Researcher: The target is aspartate 1-decarboxylase 1. Where does our 80-residue minibinder sit on it?

The target sequence: MLRTVLLSKIHRATVTGACLEYMGSISLDAQLLAAAHILAFEQVHVVNLNNGARLITYAIEATAGSGAVVLNGAAARLAAPGDRVIVLAYGQGTTEELENHQPRVVHVDTGNRIVACV

The starting binder: SRAELRAAARRAHRNYHRLFDEFYSKLENKTASRDDLRRLLAAVREALIEMRKLLPDSDDMSDENLEALFAVYEDRLESQ

Structure prediction before any mutation:
């Protein structure tokens, strides 16, 4: 039996831009993706702490070290620069594969710099 | 393979953005005929549909959101 579990999250990141003209995605600083073990074009959930919105989108890479967290397309209607978001990645595994699983949590400062990975 | 799927998604993503940027630039700068803009927008739509086949399910890429987006651009080009 496969279970769906939280693999990782980027906790309380600050939205740096919203671009309605491009089709949907979330652009994330490549350092954040690497720390969270999220691959480009993987599905992510985004929860906006300021307005309670939740959406499912896919991740694309932004310049490493930029601090970029940009929502594109329809996702951009659900966030404004300065909003705080949680980016969540889920995965599947058997009970045996998940026995000692711990989700990876990336904590960031207001500039989206990594301050801890636990 | 997942690496092959991601490589294909990256290529489709680049193709969509190349076509969209060409369309948008010509629309904004009024440097193309209405017929040329129609052909470009159709190519943009086709590239986006092909890209969607390679991506996981997302709220952004629903039929409703795609139709709304293209309706905006169809209205803009026909209003020139």
């Amino acid at each position: 039996m496969l279970r769906t579990v939280l693999l990782s999250k980027i906790h309380r990141a600050t939205v740096t831009g919203a671009c309605l003209e491009y089709m949907g995605s979330i652009s994330l600083d490549a350092q954040l993706l690497a720390a969270a073990h999220i691959l480009a074009f993987e599905q992510v959930h985004v929860v906006n702490l300021n307005n309670g919105a939740r959406l499912i989108t896919y991740a694309i890479e932004a310049t490493a070290g930029s601090g970029a967290v940009v929502l594109n397309g329809a996702a951009a209607r659900l966030a404004a620069p300065g909003d705080r978001v949680i980016v969540l990645a889920y995965g599947q595994g058997t009970t045996e594969e998940l026995e000692n699983h711990q989700p990876r949590v990336v904590h960031v400062d207001t500039g989206n710099r990594i301050v801890a990975c636990v | 393979s997942r690496a092959e799927l991601r490589a294909a998604a990256r290529r489709a993503h680049r193709n969509y953005h190349r076509l969209f940027d060409e369309f948008y630039s010509k629309l904004e700068n009024k440097t193309a005929s209405r017929d040329d803009l129609r052909r470009l927008l159709a190519a943009v739509r086709e590239a986006l549909i092909e890209m969607r086949k390679l991506l996981p399910d997302s709220d952004d890429m629903s039929d409703e959101n795609l139709e709304a987006l293209f309706a905006v651009y169809e209205d803009r080009l026909e209003s020139q």

Modeller: It covers several strands and their neighbouring loops. The binder's first helix lies across target F41 and the loop carrying target E21, Y22 and M23. A binder loop, residues 55 to 61, follows the strand containing target I56, T57 and Y58. Every structure and binding effect discussed here is computed, not measured.

Researcher: What does L55N, in that binder loop, do in round 1?

Modeller: It ranks far worse than the start. Binder L55 rests against target F41 and Y58, and with asparagine there is no reliable bound pose. The two side chains are similar in size, so the likely problem is a polar amide where the aromatic rings favor a hydrophobic partner.

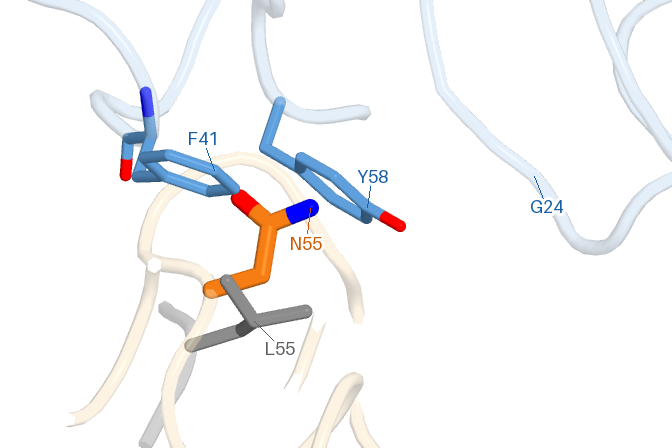
L55N is laid onto the earlier pose, with the old side chain gray, the new one orange, and target G24, F41 and Y58 blue. Only one of the repeated predictions is pictured each time, with dashes for its possible hydrogen bonds; the text follows the consensus of the predictions, so the two can differ.

Researcher: Round 2 makes two loop swaps, D57L and D59L. How do they fare?

Modeller: Together they are predicted to weaken binding greatly. Binder D57 makes a backbone hydrogen bond to target Q43, while binder D59 bonds to the backbone of target I56 through both backbone and side chain. Leucine cannot supply that side-chain bond, but the variant's placement is uncertain and neither swap can be blamed alone.

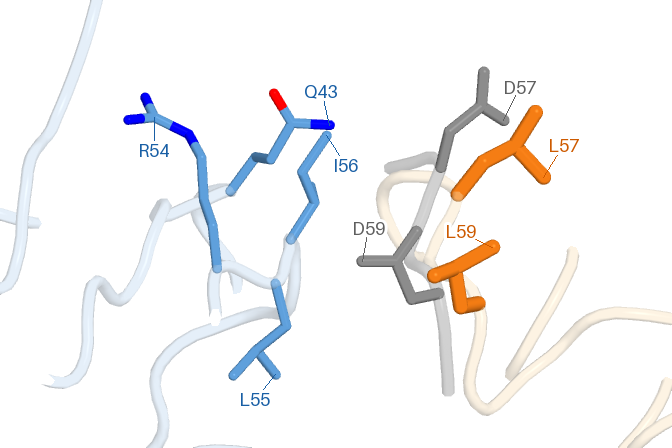
D57L and D59L are overlaid on the earlier pose beside target Q43, R54, L55 and I56.

Researcher: And round 3, pairing L55N with F70Y in the third helix?

Modeller: That ranks far worse, with no dependable pose. Binder F70 has no steady target contact to begin with. L55N is already damaging alone, and the added hydroxyl at position 70 does not rescue it.

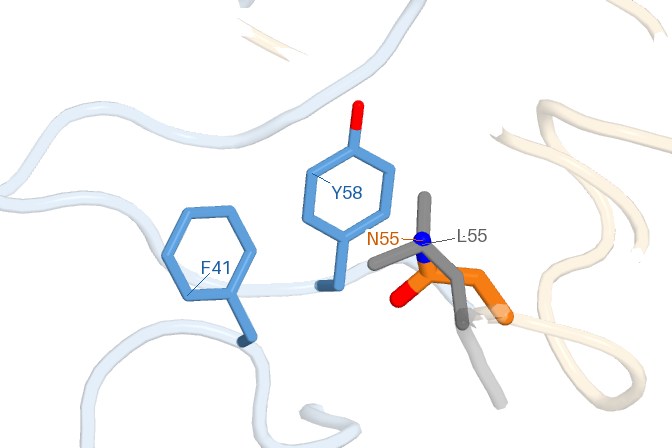
L55N is superimposed on the earlier pose near target F41 and Y58.

Researcher: What about the loop swap S58D in round 4?

Modeller: It ranks worse. Binder S58 sits against target T57, whereas the aspartate variant cannot be placed with confidence. A larger, charged group may fit poorly so close to the strand.

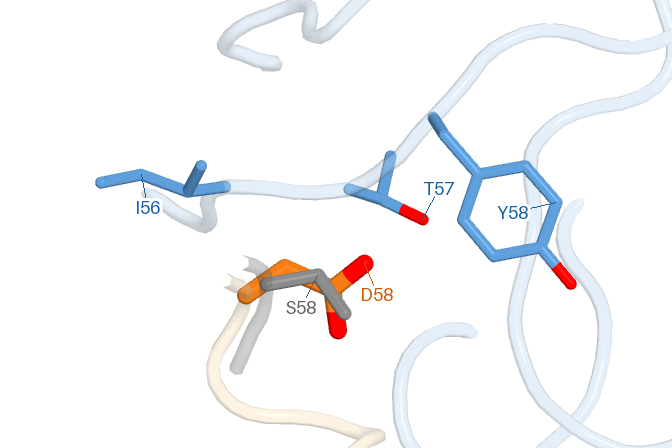
S58D is laid onto the earlier pose alongside target I56, T57 and Y58.

Researcher: Round 5 moves to the second helix with M51G. What happens?

Modeller: Predicted binding weakens sharply. Binder M51 only grazes target Y58, so that contact hardly explains why the variant lacks a clear pose. Glycine may destabilize the helix or leave a cavity.

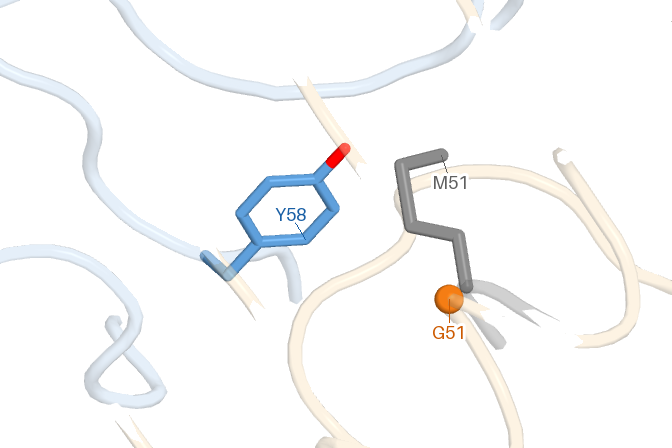
M51G is overlaid on the earlier pose near target Y58.

Researcher: How does glycine do in the loop, as M61G in round 6?

Modeller: It ranks about the same, so the start remains the running best. Binder position 61 gives up most of its packing against target M23, and binder D60 trades hydrogen bonds to target S25 and T57 for one to the backbone of target A74. New packing may compensate: binder D21 meets target Y22, and binder P56 meets target Y58.

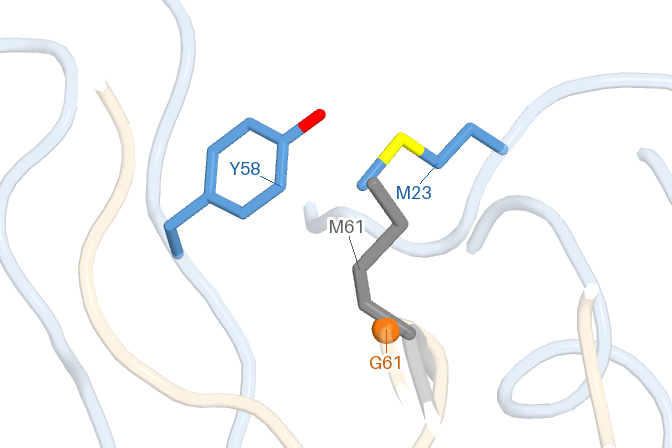
M61G is shown with target M23 and Y58.

Researcher: What comes of D59I, also in the loop, in round 7?

Modeller: The design ranks worse. The hydrogen bonds from binder D59 to target I56 give way to an uncertain pose. Isoleucine has no side-chain acceptor for the target's backbone, which plausibly loosens the pairing of loop and strand.

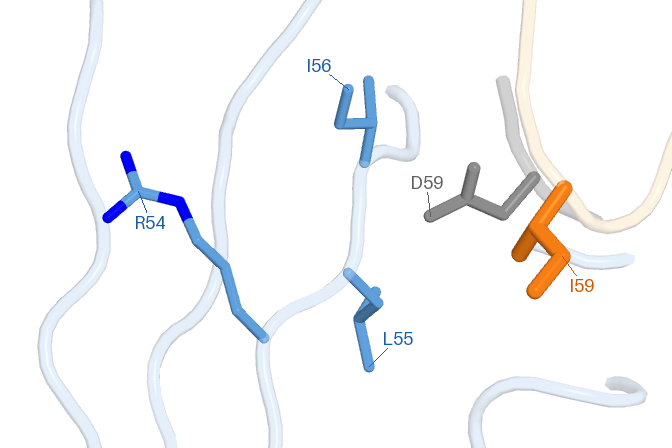
D59I appears beside target R54, L55 and I56.

Researcher: Round 8 puts H17E in the first helix. What is the result?

Modeller: It ranks better and becomes the running best. Binder H17 simply leans on target Y22, while glutamate keeps that packing and adds a hydrogen bond, probably because a carboxylate suits the tyrosine hydroxyl. Elsewhere, binder L69 and Y73 come against target E21, and binder D60 against target T57.

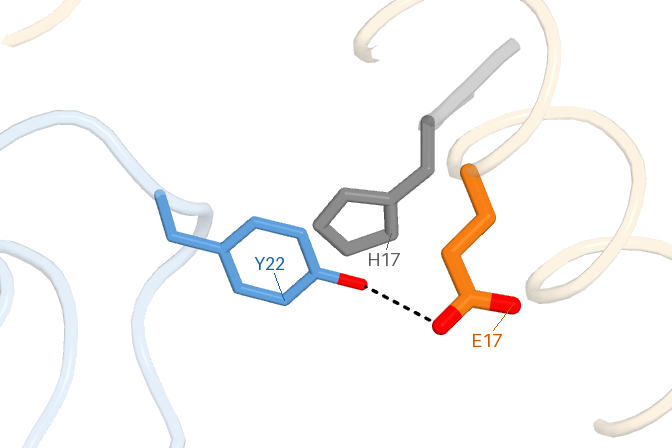
H17E is shown next to target Y22.

Researcher: With E17 carried forward, what do L48R in the second helix and L55G in the loop do in round 9?

Modeller: They rank far worse. Binder L48 covers target M23, and binder L55 covers target F41 and Y58. No trustworthy pose emerges without them. Both swaps remove hydrophobic packing, and their shares of the loss cannot be separated.

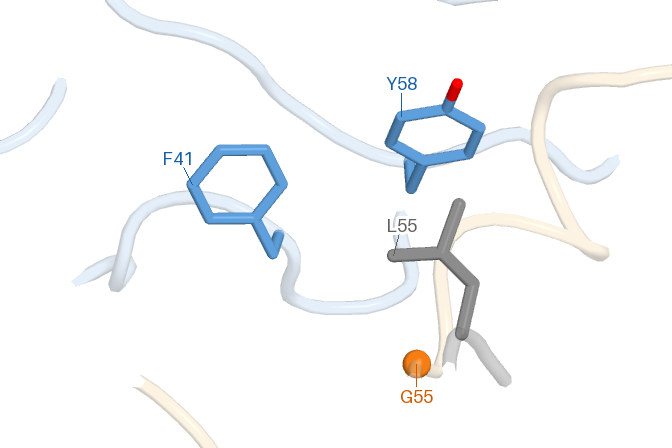
L55G is laid onto the earlier pose by target F41 and Y58.

Researcher: Round 10 takes D59L on its own. How does it compare?

Modeller: It is predicted to weaken binding. Leucine only brushes target I56, the aspartate's hydrogen bonds vanish, and binder D57 loses its bond to target Q43. As with isoleucine, hydrophobic bulk seems a poor substitute for a polar anchor.

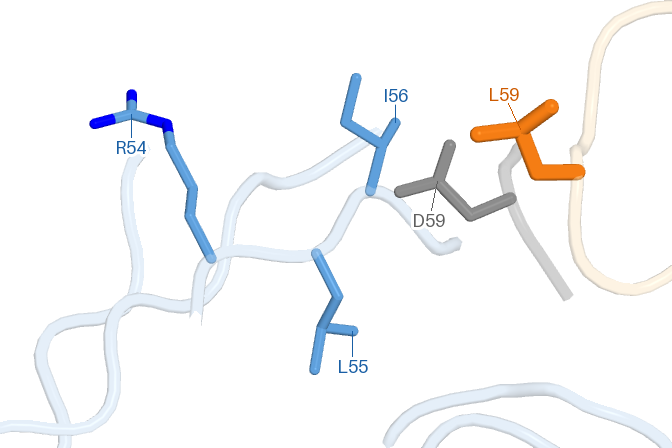
D59L is drawn with target R54, L55 and I56.

Researcher: And M51W, in the second helix, in round 11?

Modeller: It ranks far worse. In the running best, binder M51 nestles against target M23 and F41, but the tryptophan variant has no convincing placement. Since glycine also fares badly, the space probably suits a flexible hydrophobic chain of moderate size.

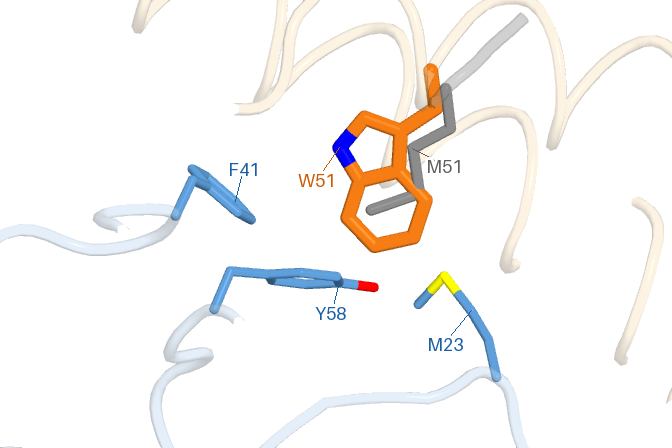
M51W is shown among target M23, F41 and Y58.

Researcher: What does round 12 show for R6K in the first helix?

Modeller: A large predicted weakening of binding. Binder R6 lies against target L39, whereas lysine only skims target L39, A40 and F41. Binder D60 also loses its packing with target T57. The charge is unchanged, which suggests that arginine's reach and broad, flat tip matter.

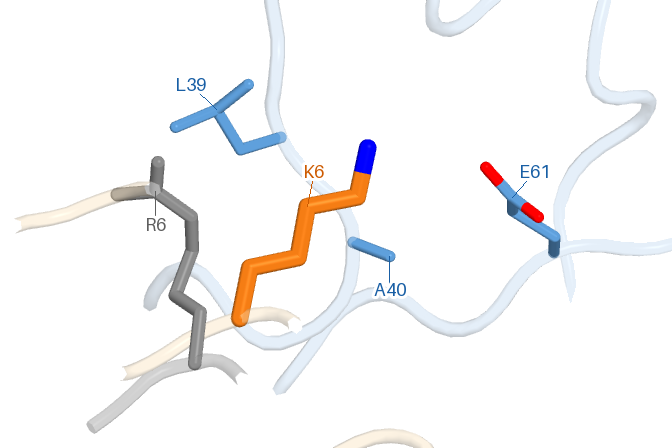
R6K appears with target L39, A40 and E61.

Researcher: Round 13 combines A9S in the first helix with L69K in the third. Where does that rank?

Modeller: Far worse than the running best. Binder A9 touches target F41 and binder L69 touches target E21, while the variant's pose is unresolved. Either swap could be costly, as each puts a polar group in place of a nonpolar contact.

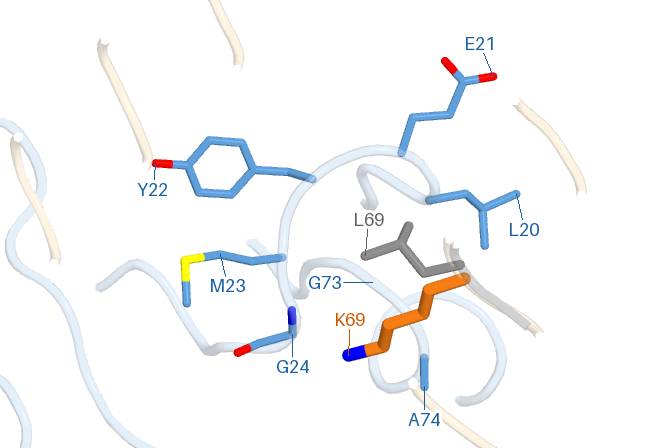
L69K is overlaid on the earlier pose near target E21, Y22, M23 and A74.

Researcher: How about L55S in the binder loop, in round 14?

Modeller: That ranks worse. Serine still meets target Y58 but loses the leucine's contact with target F41. Taken with the asparagine and glycine variants, this suggests that the position needs enough hydrophobic surface to span both rings.

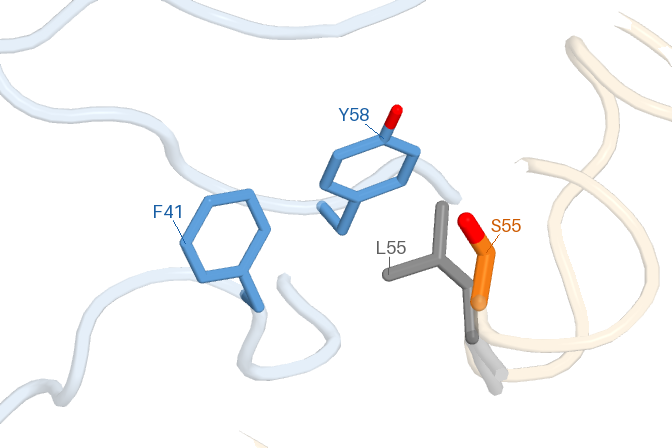
L55S is shown with target F41 and Y58.

Researcher: Round 15 lengthens two loop acids with D57E and D60E. What follows?

Modeller: The pair is predicted to weaken binding. Binder E57 retains the backbone bond to target Q43. Binder E60 still lies against target G24 and T57, but its hydrogen bonds move from target S25 and T57 to the backbone of target A74 and A75. The longer chain may overshoot the better partners, though neither swap is isolated.

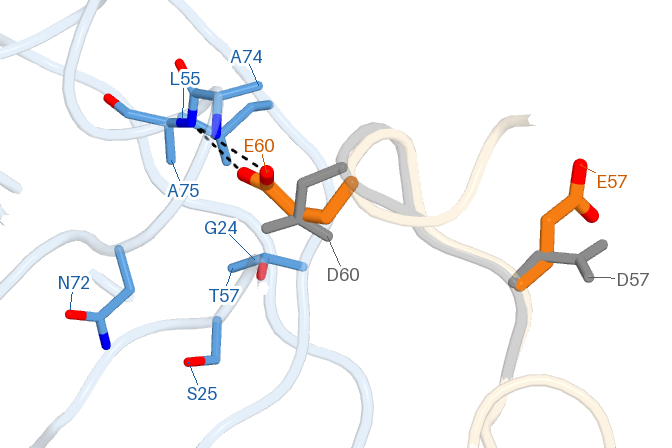
D57E and D60E are drawn with target residues including G24, S25, T57, A74 and A75.

Researcher: What does Y73H, in the third helix, do in round 16?

Modeller: It is predicted to strengthen binding and joins H17E in the running best. Tyrosine and histidine both rest on target E21 and hydrogen-bond to its backbone, so the contacts do not explain the gain. Perhaps the smaller ring fits more comfortably.

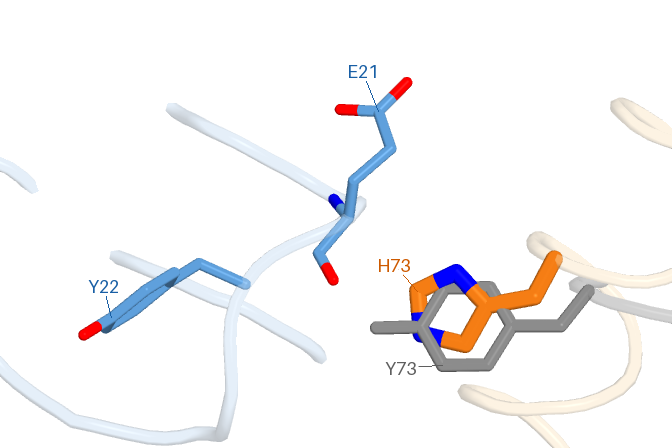
Y73H appears beside target E21 and Y22.

Researcher: Round 17 brings D35A in the second helix and N65S in the third. How do they fare?

Modeller: They rank better, and both are carried forward. Binder position 35 has no steady target contact in either form, and serine loosens the contact between binder position 65 and target A74. Meanwhile, binder D60 gains packing with target A74, and binder L69 with target Y22. Serine may make room, or alanine may steady its helix, but the credit belongs to the pair.

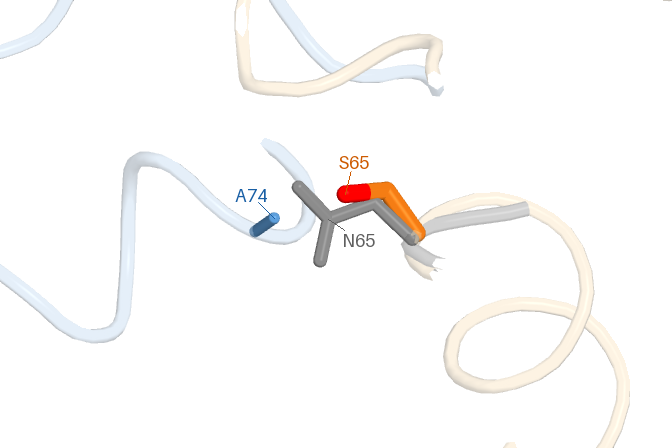
N65S is shown near target A74.

Researcher: And round 18, with R45Q in the second helix and H73Y in the third?

Modeller: The combination ranks worse. Neither residue at binder position 45 steadily engages the target. Binder Y73 keeps the bond to the backbone of target E21 but loses the packing. Binder Y24, V72 and R76 gain contacts with that glutamate, yet binder H13 leaves target I60 and binder L69 leaves target Y22, which may outweigh them.

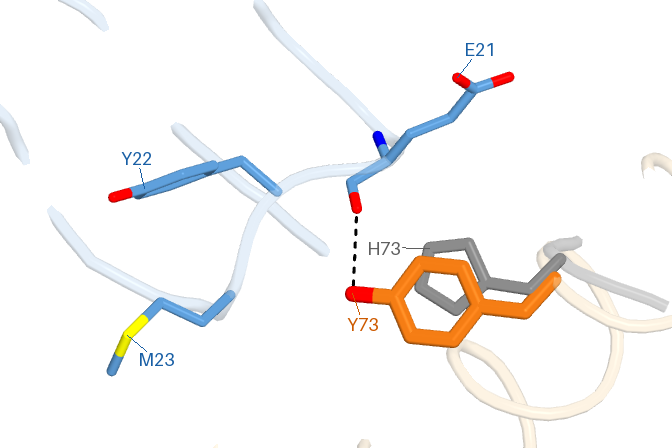
H73Y is drawn with target E21, Y22 and M23.

Researcher: What does H73Y do alone, in round 19?

Modeller: It ranks far worse, so histidine stays. Tyrosine preserves both the bond and the packing with target E21, and binder E17 gains packing with target Y22. However, binder D60 parts from target A74, and binder L69 from target Y22. The larger ring may shift how the rest of the binder sits.

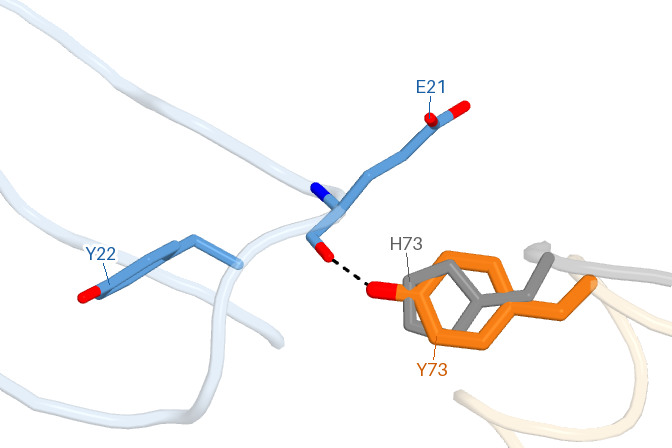
H73Y is shown beside target E21 and Y22.

Researcher: Which design is best overall?

Modeller: The one from round 17, carrying H17E, D35A, N65S and Y73H. It ranks far better than the start, and its interface is predicted with confidence.

Its sequence: SRAELRAAARRAHRNYERLFDEFYSKLENKTASRADLRRLLAAVREALIEMRKLLPDSDDMSDESLEALFAVHEDRLESQ

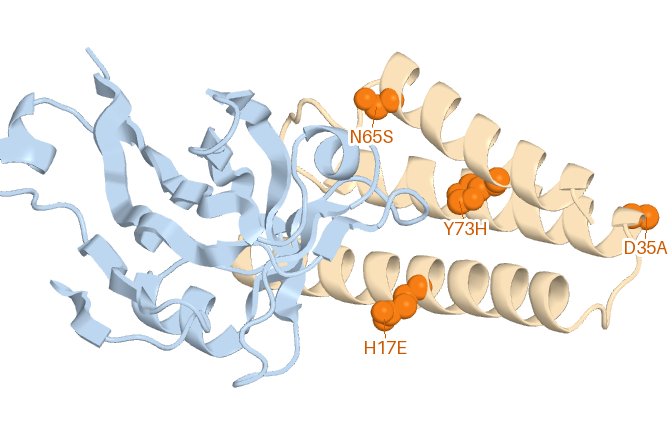
The whole final complex shows the target in pale blue and the binder in pale orange, with side chains that differ from the start as orange spheres.

Researcher: So what does this target want from a binder?

Modeller: The predictions favor hydrophobic cover over target M23, F41 and Y58, supplied by binder M51 and L55 with A9 and L48 alongside. They also favor short polar side chains in the binder loop: S58 against target T57, D59 bonded to the backbone of target I56, and D60 bonded to target S25 and T57. The evidence for binder positions 9, 48 and 60 comes only from paired swaps.

Around that core, they prefer arginine at binder position 6 against target L39, and histidine over tyrosine at binder position 73 against target E21. Glutamate is favored at binder position 17, although its bond to target Y22 does not persist in the final model. The predictions argue against polar or tiny residues at binder position 55, hydrophobic ones at 59, aspartate at 58, lysine at 6, and either extreme of size at 51.